# Changing a nanobody against Death-on-curing protein

The target is Death-on-curing protein from Micrococcales.

Target sequence: MDRVELEDALEALRARGLQVRDVGLLDSALARPVASAFGLPAYGSLALAAAAQTESIVRNHPLFDGNKRTGLYLLAVFLRLNGLRLVAGNDELYEHIVAVARGDVNLDQSASFIADRVEPWR

Starting nanobody, numbered sequentially like the target: DVQLVESGGGVVQPGGSLRLSCVASGYTEDIEDIGWYRQAPGKEREKVAHILLRDFLIYADSAKGRFTISRDESKNTVYLQMNSLRPEDTAAYYCRAEFEYTPADYWGQGTLVTVSS

Here is the predicted structure of the unmutated complex.
């Protein structure tokens, strides 16, 4: 499982005109997919790991503005790094991200949403 | 429809440099992902470098530190700057574009790169 690296995320966000408020919060979010506890992966599936990264970005607000957009953007990037692409309409994806940010969708539900909407990136 | 035309391939000595170009034409406004693949004789096609979601750059391990992908949106052109070329970089190089709202992907016809002394 390949994480989004902090340096790459910072460069991409700068190119998009987005300003990171707290680099530590961003790095913490990007590290969630590869987190371990007691020598075991904290997240047992790619979808669950992706959901965890997204949740941290949209709830902990590492940017001054655009945290929801960034959550979706880095979700899509994370999936591509791991050989998958996201296949869903933009409105559907944005509504999901808003639901995650509000706490209306828990981690397992977010992982299920993602798992249903990916295909191999060939 | 989208058309992709690669250019810039050629014969170069080890350690040399080449710059590949991929000019996109046609209905290009929704291209989200564009990048370079290569296929050496007798091998499977592999990813080299990509611009994902318009702005995120990804490199294969074999390309990191030596190749740079970039684009000029005003010319609908994506570049692959290849430095410190090695014989194992010998391949046909292909440009590929993908769209968010269309299931289709588009491939160029390729440009040949040969690295030999």
């Amino acid at each position: 499982m390949d994480r989004v690296e902090l340096e790459d995320a910072l460069e991409a966000l700068r190119a998009r005109g987005l300003q990171v408020r707290d680099v530590g919060l961003l790095d913490s979010a990007l590290a969630r997919p590869v987190a371990s506890a007691f020598g075991l992966p904290a997240y047992g599936s790619l979808a669950l790991a992706a959901a965890a990264q997204t949740e941290s970005i949209v709830r902990n607000h590492p940017l001054f503005d655009g945290n929801k957009r960034t959550g979706l953007y880095l979700l899509a990037v994370f999936l591509r790094l791991n050989g998958l692409r996201l296949v869903a309409g933009n409105d559907e994806l944005y509504e999901h991200i808003v639901a995650v940010a509000r706490g209306d969708v828990n981690l397992d539900q977010s992982a299920s949403f993602i798992a249903d909407r990916v295909e191999p990136w060939r | 429809d989208v058309q992709l035309v690669e250019s810039g391939g050629g014969v170069v000595q080890p350690g040399g440099s080449l710059r590949l170009s991929c000019v996109a034409s046609g209905y290009t406004e929704d291209i989200e992902d564009i990048g370079w693949y290569r296929q050496a004789p007798g091998k499977e096609r592999e990813k080299v470098a990509h611009i994902l979601l318009r702005d995120f750059l990804i490199y294969a391990d074999s390309a990191k530190g030596r190749f740079t992908i970039s684009r000029d949106e005003s010319k609908n052109t994506v570049y692959l700057q290849m430095n410190s070329l090695r014989p194992e970089d010998t391949a046909a190089y292909y440009c590929r574009a993908e769209f968010e709202y269309t299931p289709a992907d588009y491939w160029g016809q390729g440009t040949l790169v040969t690295v030999s002394s």

Every structure here, and every gain, loss or tie, is a computed estimate rather than a measurement.

## Round 1: D33->T, D55->S and Y101->F

In the starting design, our reference, D33 in CDR1 forms a salt bridge with target R80, D55 in CDR2 forms another with target R16, and Y101 in CDR3 grazes target N90. What happens when both charges and the tyrosine hydroxyl go?

Result: The variant is far superior by the score and becomes the reference. T33 packs against target R80, while S55 hydrogen-bonds to target Y73 and the backbone of A12. F101 settles among target L72, A76, L86 and L93 and makes a backbone hydrogen bond with A88. That greasy patch plausibly suits a ring with no hydroxyl to bury, but the three changes cannot be credited separately.

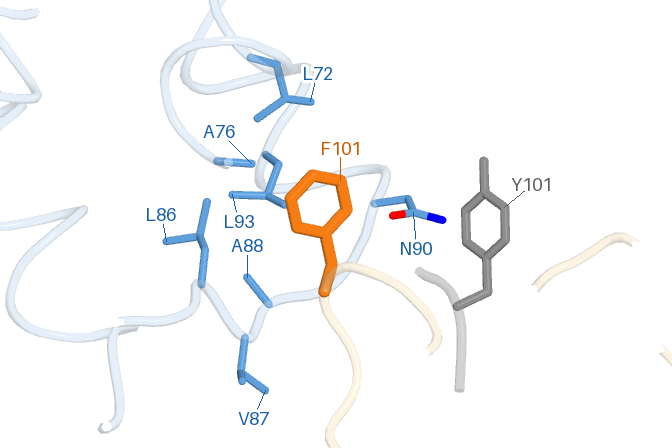
Y101->F near target L72, A76, L86 and L93, with the old binder laid onto the new pose, the old side chain gray, the new one orange and target residues blue. These views use one predicted model apiece and draw its polar contacts as dashes; the text counts only contacts that most of the models share.

## Round 2: L52->A

The binder's L52, in CDR2, rests against target R80 and W121. How does a lone methyl group compare?

Result: By the score, alanine is superior, and it is carried forward. A52 only brushes target Y73 and R80, but binder F56 gains target L81 and binder I58 gains target W121, while S55 and F101 each lose a little packing. The smaller side chain may let the rest of CDR2 sit closer.

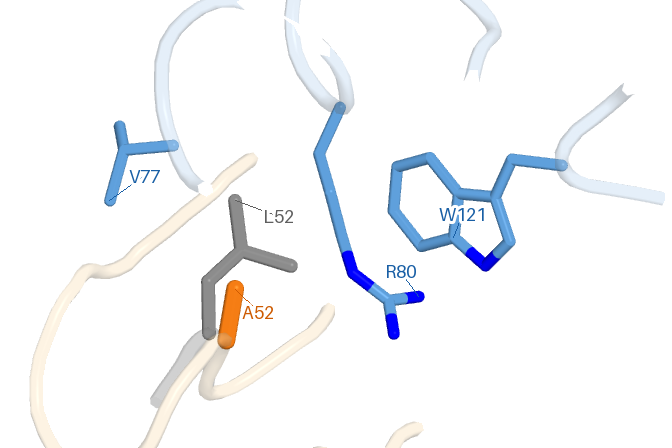
L52->A beside target V77, R80 and W121.

## Round 3: F56->I

F56 in CDR2 spreads across target V4, D8, A12, V77 and L81, and its backbone hydrogen-bonds to target Y73. Can a branched hydrophobic side chain stand in for the ring?

Result: Isoleucine is inferior by the score, so F56 stays. I56 retains only target D8, A12 and V77, and binder S55 loses its hydrogen bond to target Y73. The ring's breadth probably matters on this wide patch.

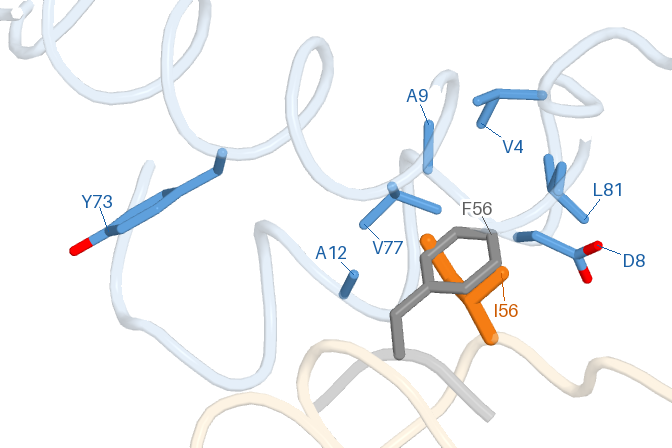
F56->I among target V4, D8, A12, Y73, V77 and L81.

## Round 4: L53->N

L53 in CDR2 lies against Y73, A76 and V77 of a target helix, and against R80. What does a polar side chain of similar size do here?

Result: The change is far inferior by the score and is dropped. No reliable binding arrangement is predicted, so there are no new contacts to read. An amide would likely give up water without finding good partners on this largely nonpolar surface.

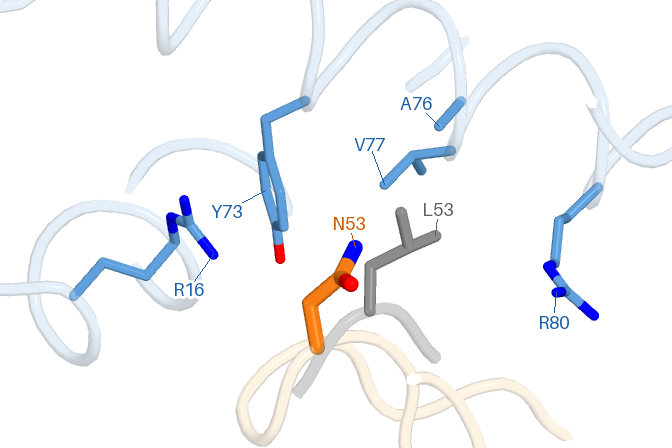
L53->N near target Y73, A76, V77 and R80, with the variant laid onto the earlier design's pose.

## Round 5: T102->I

T102 in CDR3 hydrogen-bonds through its backbone to target R85, a strand residue. Does swapping its hydroxyl for more hydrocarbon matter?

Result: The two designs are about level by the score, and the reference keeps T102. I102 makes the same backbone bond, which suggests that the hydroxyl contributes little.

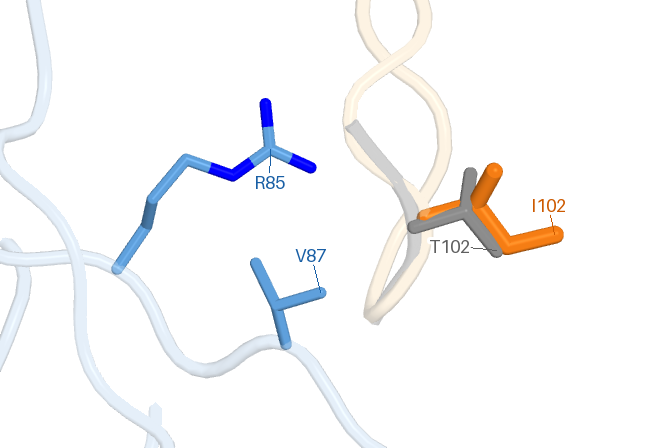
T102->I beside target R85 and V87.

## Round 6: E98->R

E98 in CDR3 forms salt bridges with target R80 and R85 and a hydrogen bond with target W121. What follows from reversing its charge?

Result: Arginine is far inferior by the score, and E98 remains. All three interactions vanish, R98 sits near the like-charged target R85, and binder F101 loses target L72 and L86. A site between two arginines appears to need a negative charge.

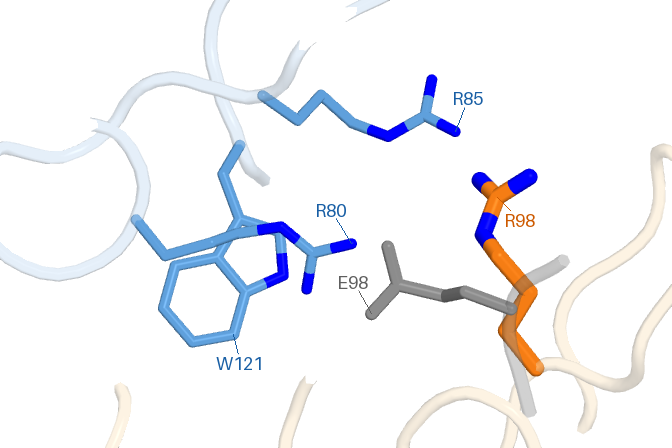
E98->R with target R80, R85 and W121.

## Round 7: R96->K

R96 in CDR3 donates a hydrogen bond to the backbone of R122, the target's last residue. How does lysine fare in its place?

Result: The score is essentially unchanged, so R96 is retained. K96 preserves the hydrogen bond, and binder D105 gains a salt bridge with target R85. In this reference, either positive side chain seems to serve.

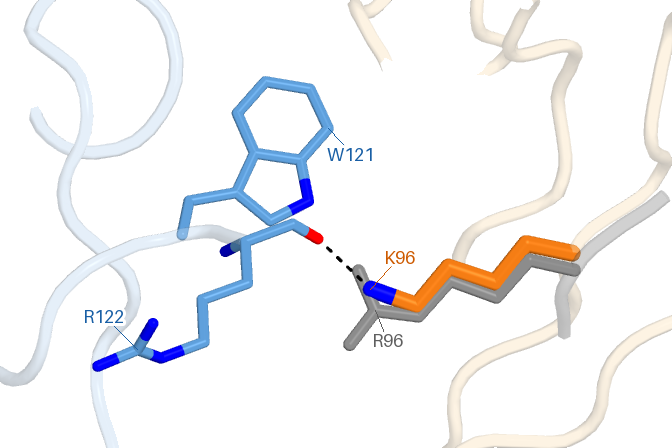
R96->K next to target W121 and R122.

## Round 8: I58->N

The binder's I58, in CDR2, packs against target L81 and W121. How does an amide compare with its hydrocarbon?

Result: By the score this variant is far inferior, and it is set aside. The prediction yields no trustworthy complex. Leucine and tryptophan offer mostly nonpolar surface, which asparagine probably covers poorly.

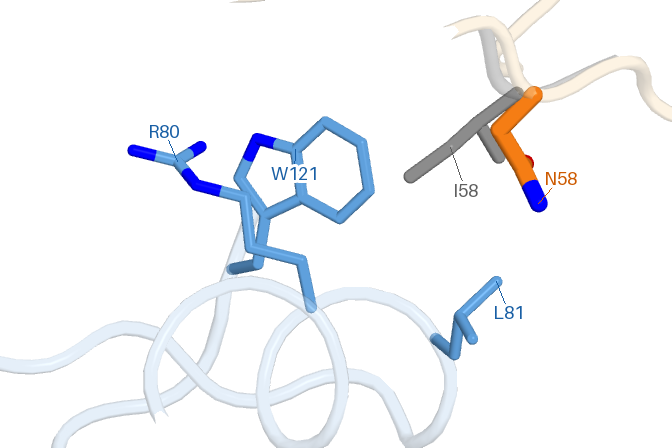
I58->N near target R80, L81 and W121, with the variant laid onto the earlier design's pose.

## Round 9: I58->R

Binder I58 again starts against target L81 and W121. Arginine is charged, but it has a long stem and can stack on aromatic rings. Does it suit this site?

Result: It is far inferior by the score, leaving I58 in place. The binder cannot be placed with confidence. Losing compact hydrophobic packing is a likely cause, and a positive charge near target R80 may add to the cost.

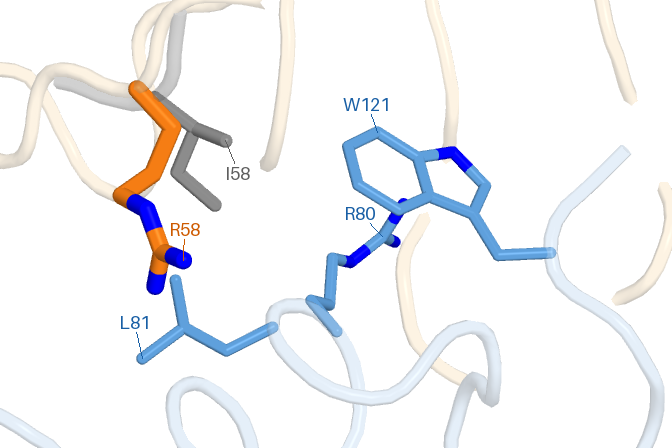
I58->R near target R80, L81 and W121, with the variant laid onto the earlier design's pose.

## Round 10: F56->M

The ring of binder F56 reaches target V4, D8, A12, V77 and L81. What does flexible, nonpolar methionine make of that surface?

Result: The variant is inferior by the score, by a wide margin, and is discarded. M56 touches only target D8 and V77. Together with round 3, this suggests that the site rewards a broad, rigid ring over hydrophobicity alone.

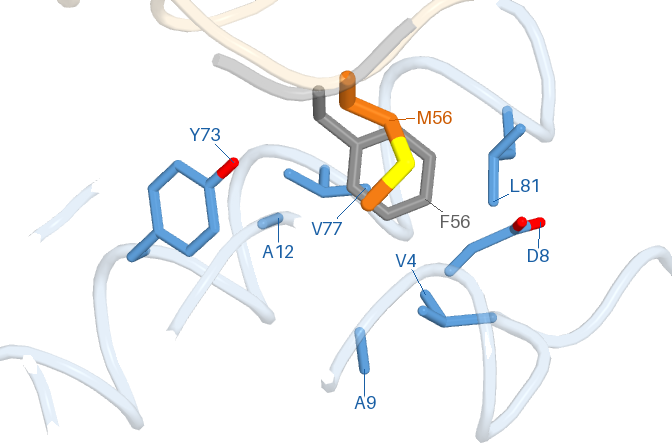
F56->M among target V4, D8, A12, Y73, V77 and L81.

## Round 11: I58->S

Serine is much smaller than binder I58, which leans on target L81 and W121. What does shrinking this side chain do?

Result: Serine is far inferior by the score, and the reference stands. Once more, no dependable complex emerges. Small, medium and long polar replacements all fare badly here, pointing to the loss of isoleucine's nonpolar contact as the shared cause.

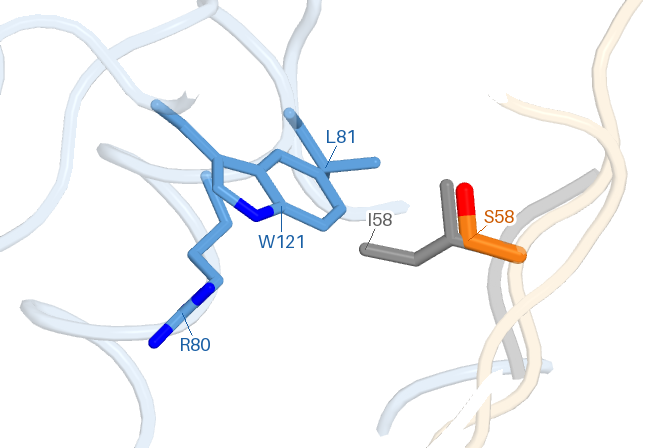
I58->S near target R80, L81 and W121, with the variant laid onto the earlier design's pose.

## Round 12: P103->K

P103 in CDR3 makes only glancing contact with target R85, V87 and E119. What happens when its rigid ring gives way to a long, positive side chain?

Result: The lysine variant is superior by the score and takes over as the reference. K103 lies along target V87 and forms a salt bridge with target E119. Binder S55 and F101 also regain their packing on target A12 and A76, respectively. Lysine probably fits because its stem covers the valine while its tip reaches the acid.

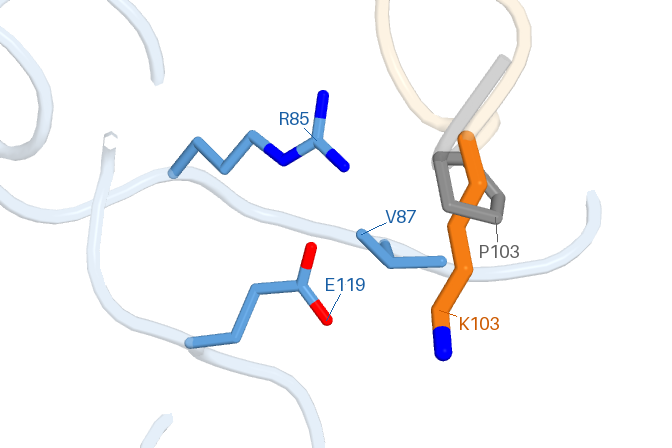
P103->K with target R85, V87 and E119.

## Round 13: R96->K

In the reference that now carries K103, binder R96 hydrogen-bonds to the backbone of target R122 and lies near the like-charged target R85. How does the change from round 7 fare in this setting?

Result: This time lysine is inferior by the score, so R96 stays. K96 has the same contacts, and binder D105 again pairs with target R85, but the packing regained by S55 and F101 is lost. That may account for the drop, though the local contacts do not explain it. A neutral change need not stay neutral in another background.

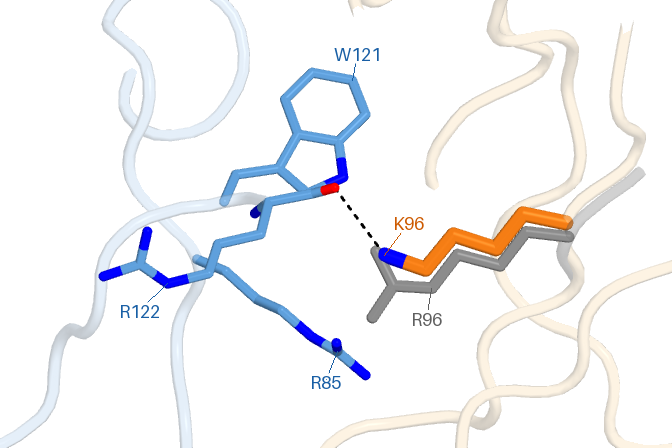
R96->K with target R85, W121 and R122.

## Round 14: E100->I

E100 in CDR3 forms a salt bridge with target R80, right beside the binder's F101. What would a hydrophobic residue do here?

Result: The score marks it as far inferior, and it is not kept. I100 scarcely reaches target A76 and L86, and F101 loses target L72 and A76. Binder E32 now pairs with target R80, apparently without making up the loss. E100 may help hold CDR3 so that F101 seats well.

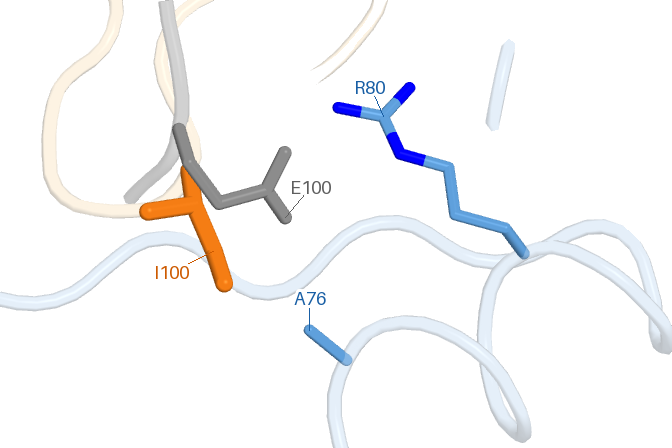
E100->I beside target A76 and R80.

## Round 15: T102->E

In the present reference, binder T102 only skims target R85 and V87. How does a negative charge near that arginine fare?

Result: Glutamate is far inferior by the score, so T102 remains. The backbones of binder E102 and F99 hydrogen-bond to target R85, but no new salt bridge forms. The contacts leave so large a drop unexplained. Since isoleucine was tolerated, an unpaired charge or the loss of a branched side chain may be responsible.

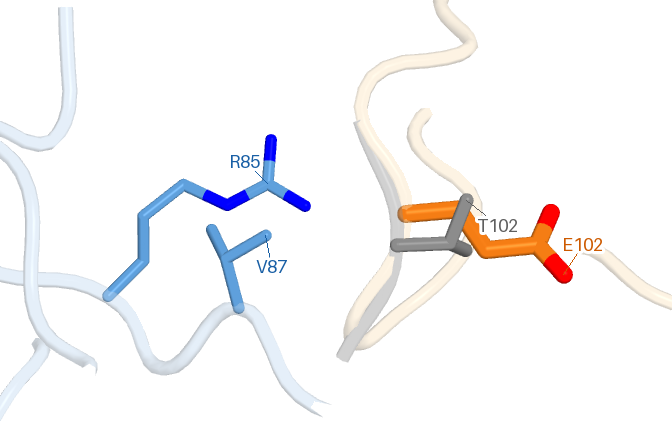
T102->E beside target R85 and V87.

## Round 16: E100->R

Binder E100 is again paired with target R80. What happens with the opposite charge at this position?

Result: Arginine is inferior by the score, and the reference keeps E100. R100 hydrogen-bonds to target R85, A88 and N90, and binder E32 takes over the bridge to target R80. Yet F101 again loses target L72 and A76. The new bonds may soften the loss relative to isoleucine, but both replacements seem to disturb F101.

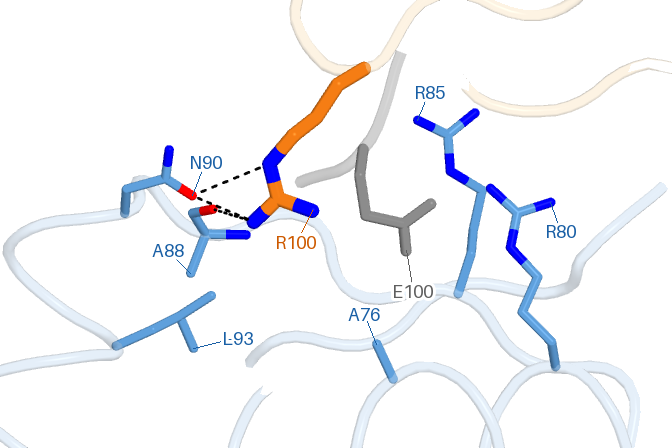
E100->R with target A76, R80, R85, A88, N90 and L93.

## Round 17: L53->E

Binder L53 packs on target Y73, A76 and V77, with target R16 and R80 nearby. How does an acid fare among these neighbors?

Result: By the score it is far inferior, and L53 is retained. No credible placement of the binder is predicted. As with asparagine, a polar group probably cannot replace leucine on this helix face, even with arginines close by.

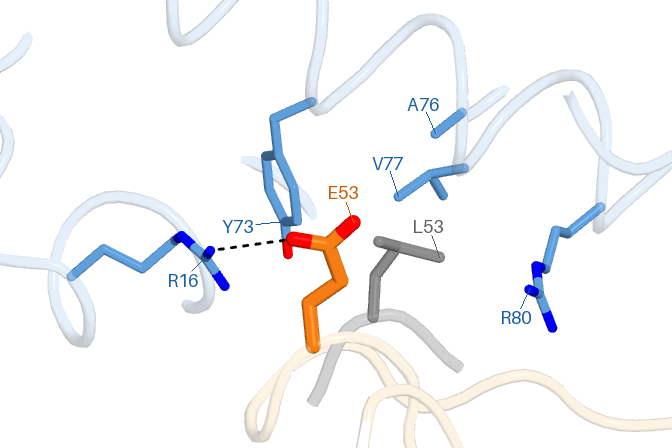
L53->E near target R16, Y73, A76, V77 and R80, with the variant laid onto the earlier design's pose.

## The resulting design

The best design is the reference from round 12, carrying D33->T, L52->A, D55->S, Y101->F and P103->K. It is far superior to the start by the score, and its interface is predicted with confidence.

Its sequence: DVQLVESGGGVVQPGGSLRLSCVASGYTEDIETIGWYRQAPGKEREKVAHIALRSFLIYADSAKGRFTISRDESKNTVYLQMNSLRPEDTAAYYCRAEFEFTKADYWGQGTLVTVSS

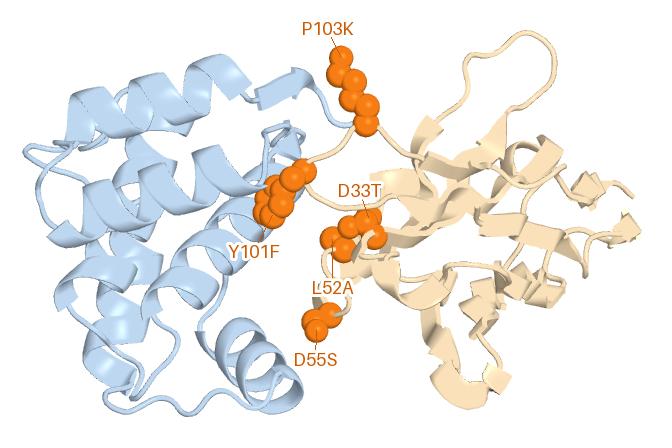
The whole final complex, with the target pale blue, the binder pale orange and the side chains that differ from the start as orange spheres.

## What this target wants

The predictions favor nonpolar side chains on the target's helices. In CDR2, that means leucine at 53 against target Y73, A76 and V77, phenylalanine at 56 across target V4, D8, A12 and V77, and isoleucine at 58 against target L81 and W121, with a small alanine at 52. In CDR3, F101 covers target L72, A76, L86 and L93, although it was only tried together with T33 and S55.

They also favor charges with specific partners: binder E98 with target R80 and R85, E100 with target R80, and K103 with target E119. The target's tail, W121 and R122, is held partly by binder R96, preferred to lysine once K103 is present, and by binder Y37, K47 and H50, which were never varied.

The predictions argue against polar or charged residues at binder positions 53 and 58, giving up the ring at 56, replacing the acids at 98 and 100, and adding an acid at 102.